# Nanobody variants against a Bacteroidota START-like domain-containing protein

Target, a START-like domain-containing protein: MGRTKLQLEFLFKASPNILYTFLTTPACIVRWFCDKAEVDEHQITYSWSGNEEVALILADHEEEVLRLKWADSDYDSEYLEFKISESPVTGETILELTDFCDENELNDTRQYWNQQIKNLQKECGG

Starting nanobody (VHH): QLQLVETGGGLVKPGGSLRLSCVVSGFSIGPMIMAWVRQAPGKELEWVSSISGFTGITYYEDSVKGRFTISTDNAKNTLYLQMSSLKPEDTAVYYCARARVIYGELRVTHWGQGTQVTVSS

This is the structural model for those sequences.
């Protein structure tokens, strides 16, 4: 089964600072993504119904990039990345999301992220 | 080639004990959620127990709580299920499993072949 890269782009009314805060602050993360979160300088631990997933922080540039690697990943070159920028046309905040999945799960993974980012947009003011 | 190989099943009388082992190759169990899942004759799959490799947090299905203990030995890359006070209703094929939270729900991503446990007089 082949692995494929998924790249998605979303627009936000929220500032880069607010968006970054919702990606990295435990009290904010739990409003859109998971039930519990813990963050330190090296990793984020997410929990859903008592089940935990650990993401190792590969890059953290405030208001610009959060790149994560799932600790349980079989693929050393894969990552989950949130990249924040501003539209040169509208001035709106752009979130570029990169993830990886099996080819046969591409549509499910896209739908999952679309829903999660929709939740994030609601929580952080669009 | 990821493999999960269960051993330690067998026939045991009610009240007896068994220790199931699952030797894993192809990945390290240390950072993984590992689980035991069973299927009794004519029944659906049932989660028995799980352990988070990073936090050590365990889950037990209510009917086995206090009787079964899940553990790992990361040096041997092996998952265990210590079963005691076995009952006829524990009769099932027991599968070693690797799991991950996908779409907010815990799902099995890799299965072993299973080992039969039969509890009978």
């Amino acid at each position: 089964m082949g692995r494929t890269k998924l790249q998605l782009e979303f627009l936000f009314k929220a500032s880069p600072n607010i968006l970054y805060t919702f990606l990295t602050t435990p009290a904010c993360i739990v409003r859109w993504f998971c039930d519990k979160a813990e963050v330190d300088e090296h990793q984020i631990t997410y929990s859903w119904s008592g089940n935990e997933e650990v993401a190792l922080i590969l890059a953290d540039h405030e208001e610009e990039v959060l790149r994560l690697k799932w600790a349980d990943s079989d693929y050393d070159s894969e990552y989950l990345e949130f990249k924040i920028s501003e539209s040169p046309v509208t001035g709106e905040t752009i979130l570029e999301l990169t993830d990886f999945c099996d080819e046969n799960e591409l549509n499910d993974t896209r739908q999952y992220w679309n829903q999660q980012i929709k939740n994030l947009q609601k929580e952080c003011g669009g | 080639q990821l493999q999960l190989v269960e051993t330690g099943g067998g026939l045991v009388k009610p009240g007896g004990s068994l220790r199931l082992s699952c030797v894993v190759s192809g990945f390290s169990i240390g950072p993984m959620i590992m689980a035991w899942v069973r299927q009794a004759p004519g029944k659906e799959l049932e989660w028995v127990s799980s352990i988070s490799g990073f936090t050590g947090i365990t889950y037990y299905e209510d009917s086995v709580k206090g009787r079964f203990t899940i553990s790992t030995d990361n040096a041997k890359n092996t998952l265990y299920l210590q079963m005691s006070s076995l009952k006829p209703e524990d009769t099932a094929v027991y599968y070693c499993a690797r799991a991950r939270v996908i779409y907010g729900e815990l799902r099995v991503t890799h299965w072993g072949q299973g080992t039969q446990v039969t509890v009978s007089s």

The site centers on target strand residues Trp48, Asn51 to Val54, and Trp70. Around them lie a loop carrying Ala71, Asp72 and Asp74 and a helical patch of Asp108, Thr109 and Tyr112. The binder's CDR1 meets the loop, CDR2 sits over Glu52 and Val54, and CDR3 reaches all three regions.

All structures and binding effects here are computed predictions, not measurements. Numbering is sequential along each chain and follows no antibody scheme. Every edit is made in the binder, on the best design so far, called the reference.

## 1. Met32 to His

Met32 in CDR1 rests against target Asp72. Histidine is predicted to weaken binding greatly in the starting design. No reliable bound arrangement emerges, so contacts cannot explain the loss.

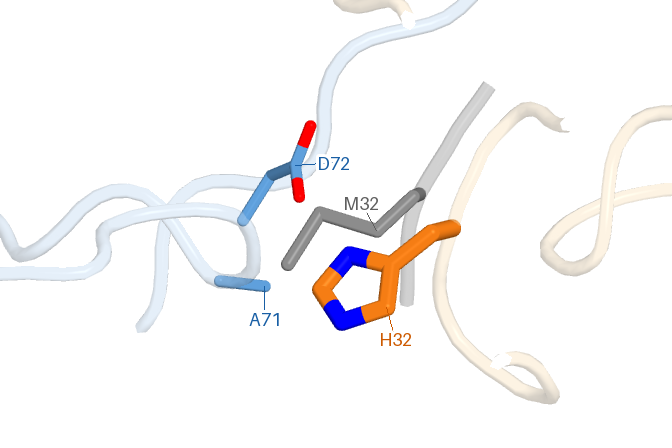
Met32 to His near target Ala71 and Asp72, with the old side chain gray, the new one orange and target residues blue. Only one of the repeated predictions is pictured each time, with dashes for its possible hydrogen bonds; the text follows the consensus of the predictions, so the two can differ.

## 2. Pro31 to Arg

Pro31 in CDR1 lies against target Ala71. With arginine, predicted affinity is lower. The binder's placement is uncertain; nearby negative charge may not compensate for losing proline's compact, rigid ring.

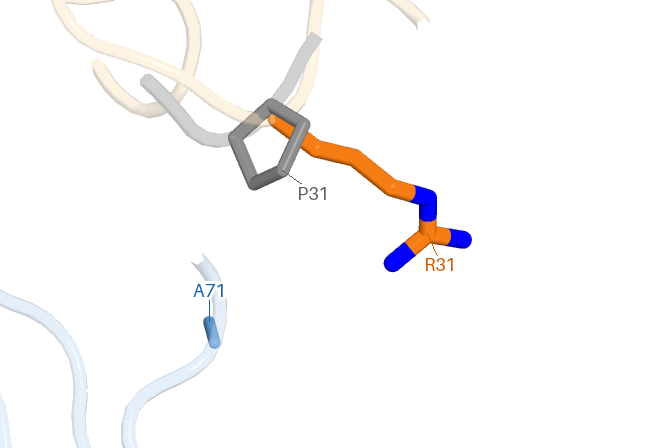
Pro31 to Arg beside target Ala71.

## 3. Phe54 to His

Phe54 in CDR2 covers target Val54 and Ala71. Histidine leaves predicted affinity about the same, and the reference stands. The new ring touches the same residues, suggesting that a more polar aromatic can serve here.

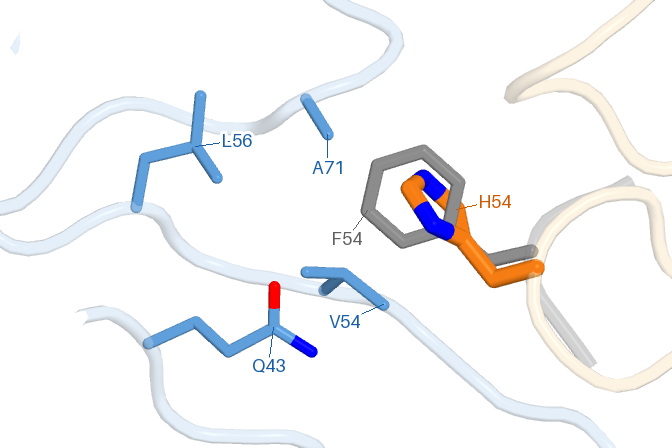
Phe54 to His among target Gln43, Val54, Leu56 and Ala71.

## 4. Gly104 to Ile

Gly104 in CDR3 only grazes target Trp48 and Tyr112. Isoleucine is predicted to impair binding severely. The complex is poorly defined, but a branched side chain may crowd these rings or restrict the loop's backbone.

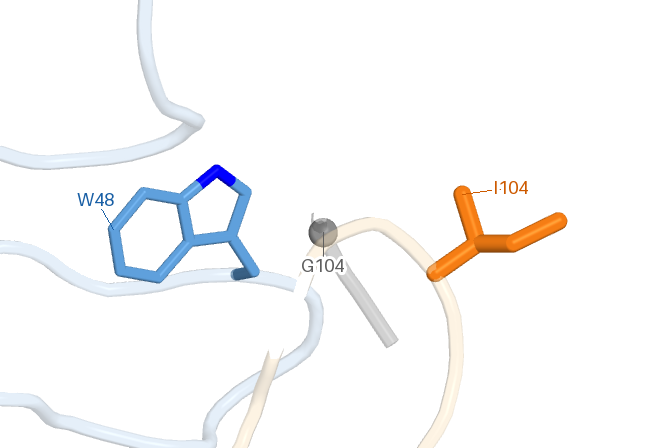
Gly104 to Ile near target Trp48, with the variant laid onto the reference pose.

## 5. Phe54 to Asn

This edit puts a small amide in place of the ring covering target Val54 and Ala71. Predicted affinity decreases sharply, and no dependable binding mode appears. Since histidine is tolerated, losing the flat ring probably matters more than gaining polarity.

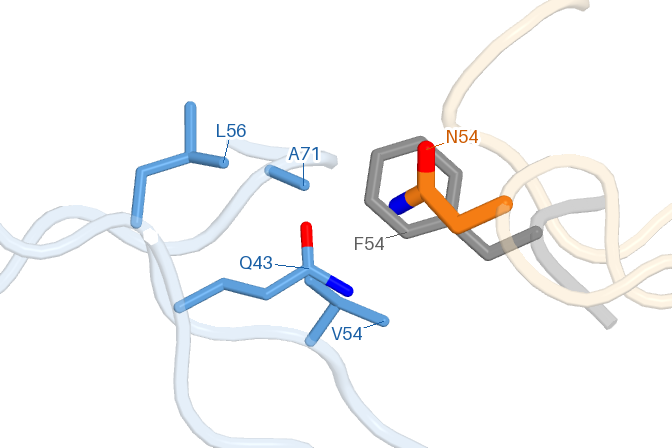
Phe54 to Asn among target Gln43, Val54, Leu56 and Ala71.

## 6. Pro31 to Ser

Serine replaces the proline touching target Ala71. The edit is predicted to weaken binding greatly. With no trustworthy complex to inspect, a loosened CDR1 is only a possible cause.

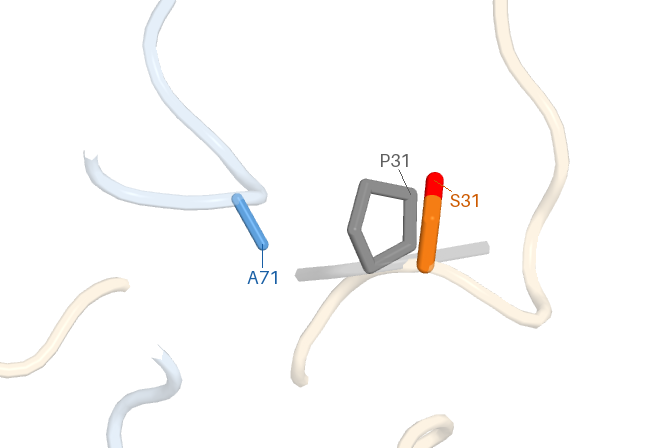
Pro31 to Ser beside target Ala71.

## 7. Ile33 to Met

Ile33 in CDR1 lightly brushes target Glu52 and Glu53. Predicted affinity is lower with methionine, and the interface is unresolved. Isoleucine's branched shape may support the binder's loops despite making little target contact.

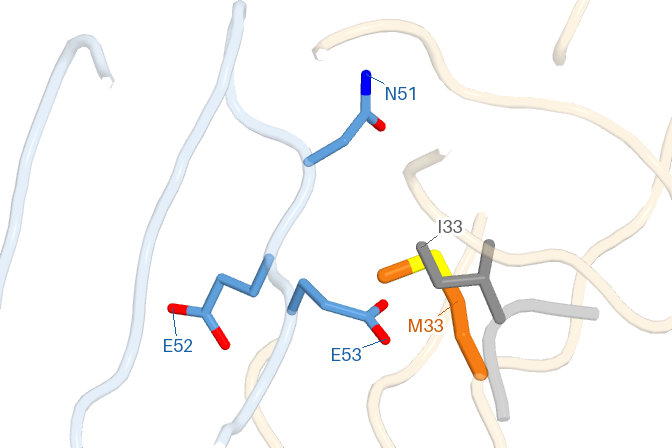
Ile33 to Met near target Asn51, Glu52 and Glu53.

## 8. Met32 to Val

Valine shortens the side chain that meets target Asp72. Predicted affinity is far lower. The binder finds no convincing placement; branching next to the backbone may suit this position poorly.

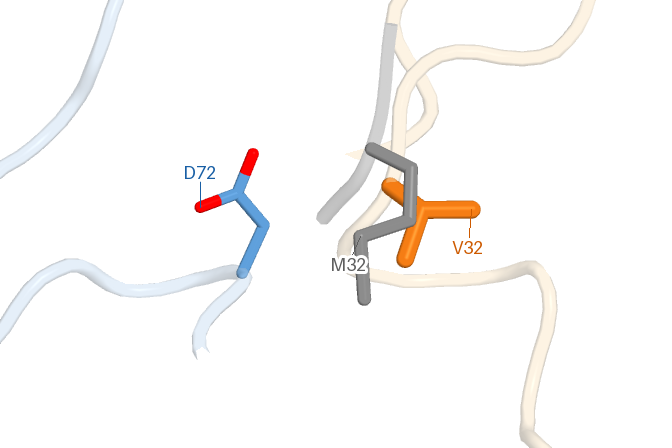
Met32 to Val beside target Asp72.

## 9. Ile57 to Lys

Ile57 in CDR2 makes only marginal contact with target Glu52. Lysine is predicted to strengthen binding, and this variant becomes the reference. Lys57 lies along Glu52 and forms a salt bridge with it. The gain likely comes from offering the carboxylate a positive partner in place of hydrocarbon.

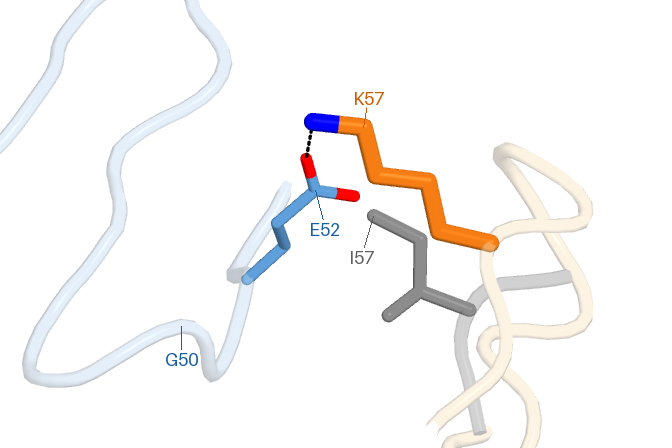
Ile57 to Lys near target Gly50 and Glu52.

## 10. Pro31 to Asp

With Lys57 in place, aspartate replaces the proline against target Ala71. This is predicted to impair binding severely. No clear bound structure results, though repulsion from target Asp72 could add to the cost of losing the ring.

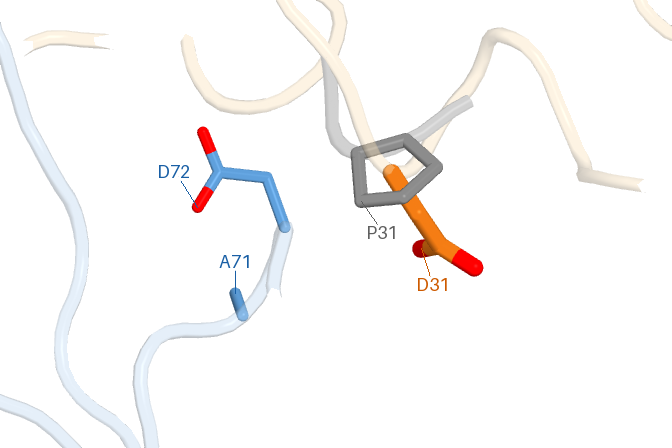
Pro31 to Asp near target Ala71 and Asp72.

## 11. Thr55 to Ser

Thr55 in CDR2 hydrogen-bonds to target Glu52. Predicted affinity increases with serine, which joins Lys57 in the reference. The hydrogen bond persists, so the contacts do not explain the gain. Shedding the methyl group may let the hydroxyl settle more comfortably.

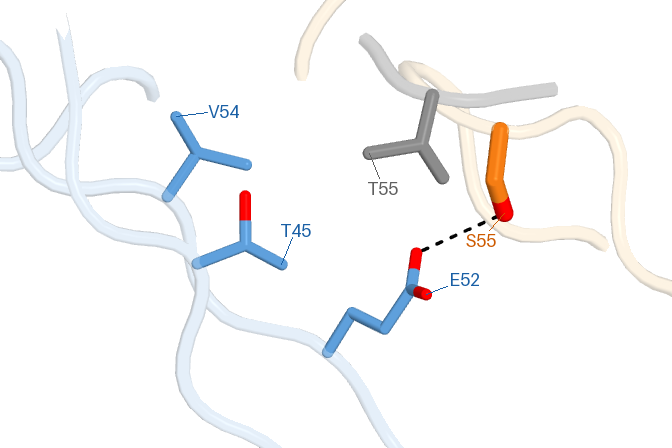
Thr55 to Ser near target Thr45, Glu52 and Val54.

## 12. Gly104 to Pro

Proline replaces the flexible glycine at the edge of target Trp48 and Tyr112. Predicted affinity decreases steeply. The bound geometry is uncertain, but proline may forbid a backbone shape that CDR3 needs.

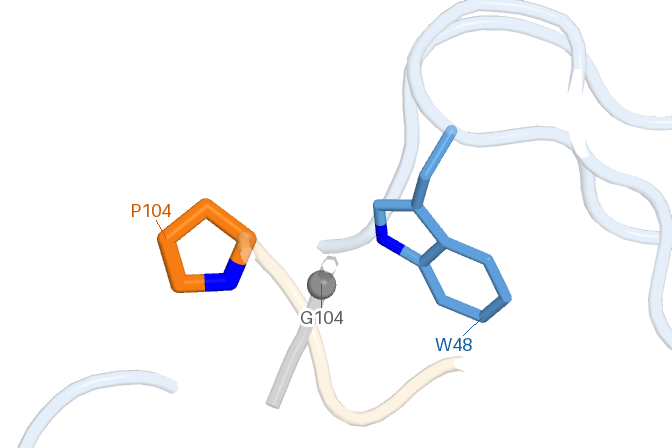
Gly104 to Pro beside target Trp48.

## 13. Met32 to His

Met32 still touches target Asp72, and histidine now enters a binder carrying Ser55 and Lys57. Predicted affinity is essentially unchanged, so the reference keeps methionine.

His32 maintains the Asp72 contact. Binder Arg100 gains a salt bridge to target Glu53 but stops packing against Asp72, and binder Arg98 loses its hydrogen bond to the Asp72 backbone. The contrast with variant 1 suggests that the edited CDR2 helps the interface tolerate this change.

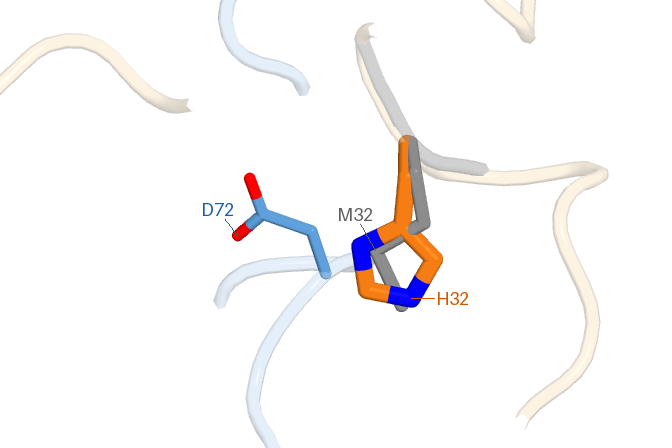
Met32 to His beside target Asp72.

## 14. Pro31 to Asn, Met32 to His and Tyr103 to Leu

Pro31 and Met32 touch target Ala71 and Asp72, respectively. Tyr103 in CDR3 lies across target Asp108, Thr109 and Tyr112, hydrogen-bonding to the side chain and backbone of Thr109. The combination is predicted to improve binding, and all three edits enter the reference.

Asn31 only skims Asp72, while His32 rests against it. Leu103 covers the same helical residues without tyrosine's hydrogen bonds, suggesting that nonpolar packing suffices there. Binder Arg100 again gains the bridge to target Glu53, and Arg98 loses its bond to the Asp72 backbone. No single edit can be credited with the gain.

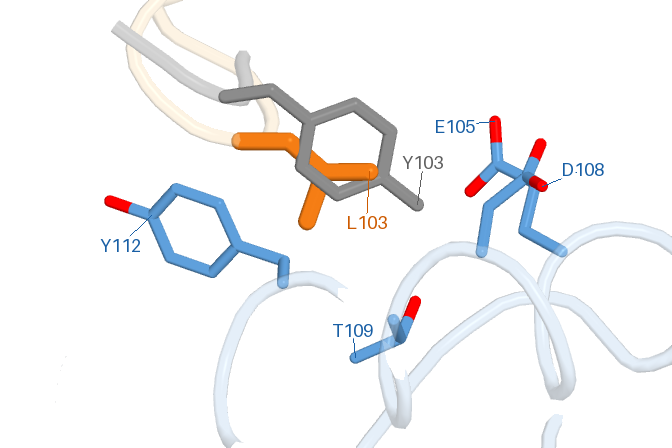
Tyr103 to Leu among target Glu105, Asp108, Thr109 and Tyr112.

## 15. Gly104 to Leu

Leucine adds bulk where glycine scarcely reaches target Trp48 and Tyr112. The edit is predicted to weaken binding.

Leu104 does press against both rings, but binder Val101 loses contact with target Asn51, and binder Leu103 with target Thr109. Binder Lys57 also comes near the like-charged target Lys36. Making room for leucine appears to shift the wider interface, costing more than the local packing returns.

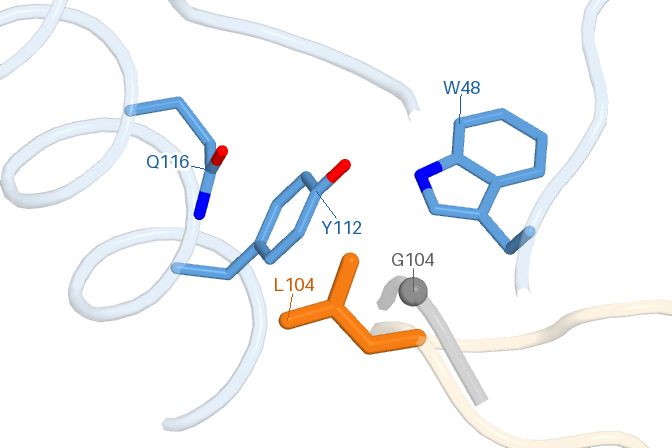
Gly104 to Leu near target Trp48, Tyr112 and Gln116.

## 16. Phe54 to Tyr

Tyrosine adds a hydroxyl to the ring over target Val54 and Ala71. Predicted affinity holds about level, and phenylalanine stays. The ring keeps its contacts, while binder Arg100 gains packing against target Glu53. As with histidine, the aromatic face seems to be what counts.

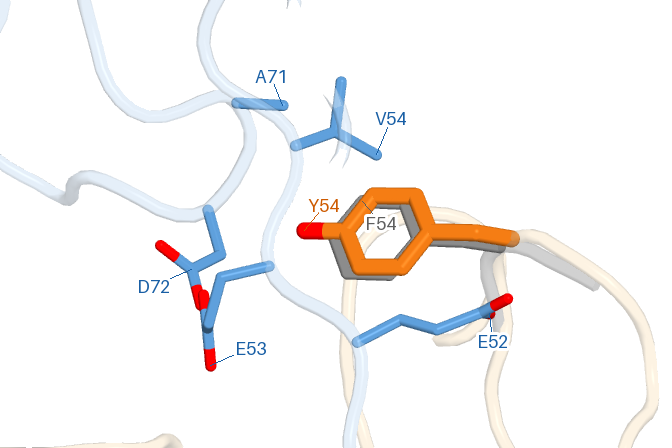
Phe54 to Tyr among target Glu52, Glu53, Val54, Ala71 and Asp72.

## 17. Arg100 to Tyr

Arg100 in CDR3 forms salt bridges with target Glu53 and Asp72. With tyrosine, predicted affinity is far lower. The complex cannot be modelled reliably, plausibly because a neutral ring cannot replace a positive charge between these acids.

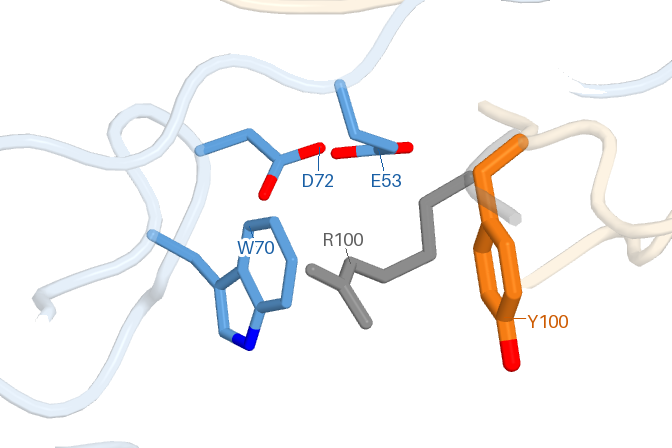
Arg100 to Tyr near target Glu53, Trp70 and Asp72, with the variant laid onto the reference pose.

## 18. Asn31 to Val, Gly104 to Pro and Val108 to Ile

Asn31 brushes target Asp72, Gly104 grazes target Trp48 and Tyr112, and Val108 in CDR3 has no lasting target contact. Together the edits are predicted to impair binding severely, leaving no well-defined interface. Pro104 is a likely contributor given variant 12, but the effects are not separated here.

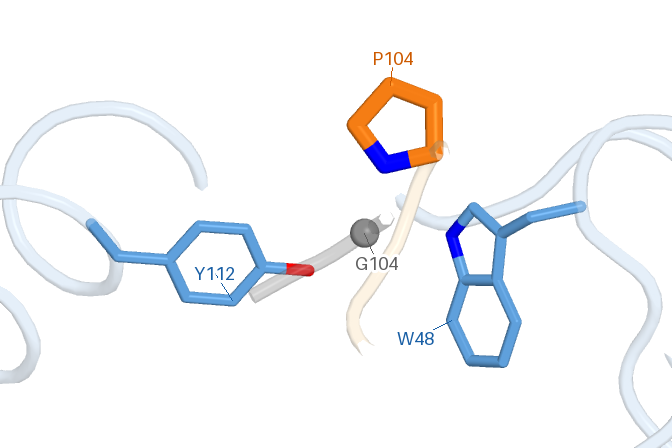
Gly104 to Pro near target Trp48 and Tyr112, with the variant laid onto the reference pose.

## The final design and what the predictions favor

The best design is variant 14: QLQLVETGGGLVKPGGSLRLSCVVSGFSIGNHIMAWVRQAPGKELEWVSSISGFSGKTYYEDSVKGRFTISTDNAKNTLYLQMSSLKPEDTAVYYCARARVILGELRVTHWGQGTQVTVSS

It carries Pro31 to Asn, Met32 to His, Thr55 to Ser, Ile57 to Lys and Tyr103 to Leu. Its predicted affinity is far higher than that of the start, and its interface is modelled with confidence.

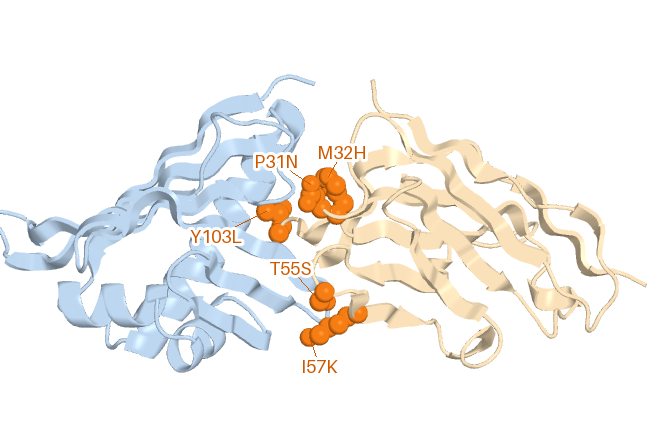
The final complex, with the target pale blue, the binder pale orange and side chains that differ from the start as orange spheres.

The predictions favor positive charges and small hydroxyls facing the target's acids. Binder Lys57 pairs with target Glu52, which also accepts hydrogen bonds from binder Ser52 and Ser55. Binder Arg100 bridges target Glu53 and Asp72, and binder Arg98 pairs with target Asp74.

For packing, they favor an aromatic ring at binder position 54 over target Val54 and Ala71, and a sizeable hydrophobic side chain such as Leu103 against the helix. Binder Val101 meets target Trp48, Asn51 and Glu53, with a backbone hydrogen bond to Glu53, while binder Leu106 touches Asn51; neither position is varied here.

The predictions disfavor replacing Gly104 with a bulky residue or proline, trading Arg100 for a neutral ring, losing the ring at position 54, and swapping Ile33 for methionine. The rest of CDR1 needs judging in context: arginine, serine and aspartate at 31 and valine at 32 all lower predicted affinity, whereas Asn31 is accommodated within a combination, and His32 only alongside the edited CDR2.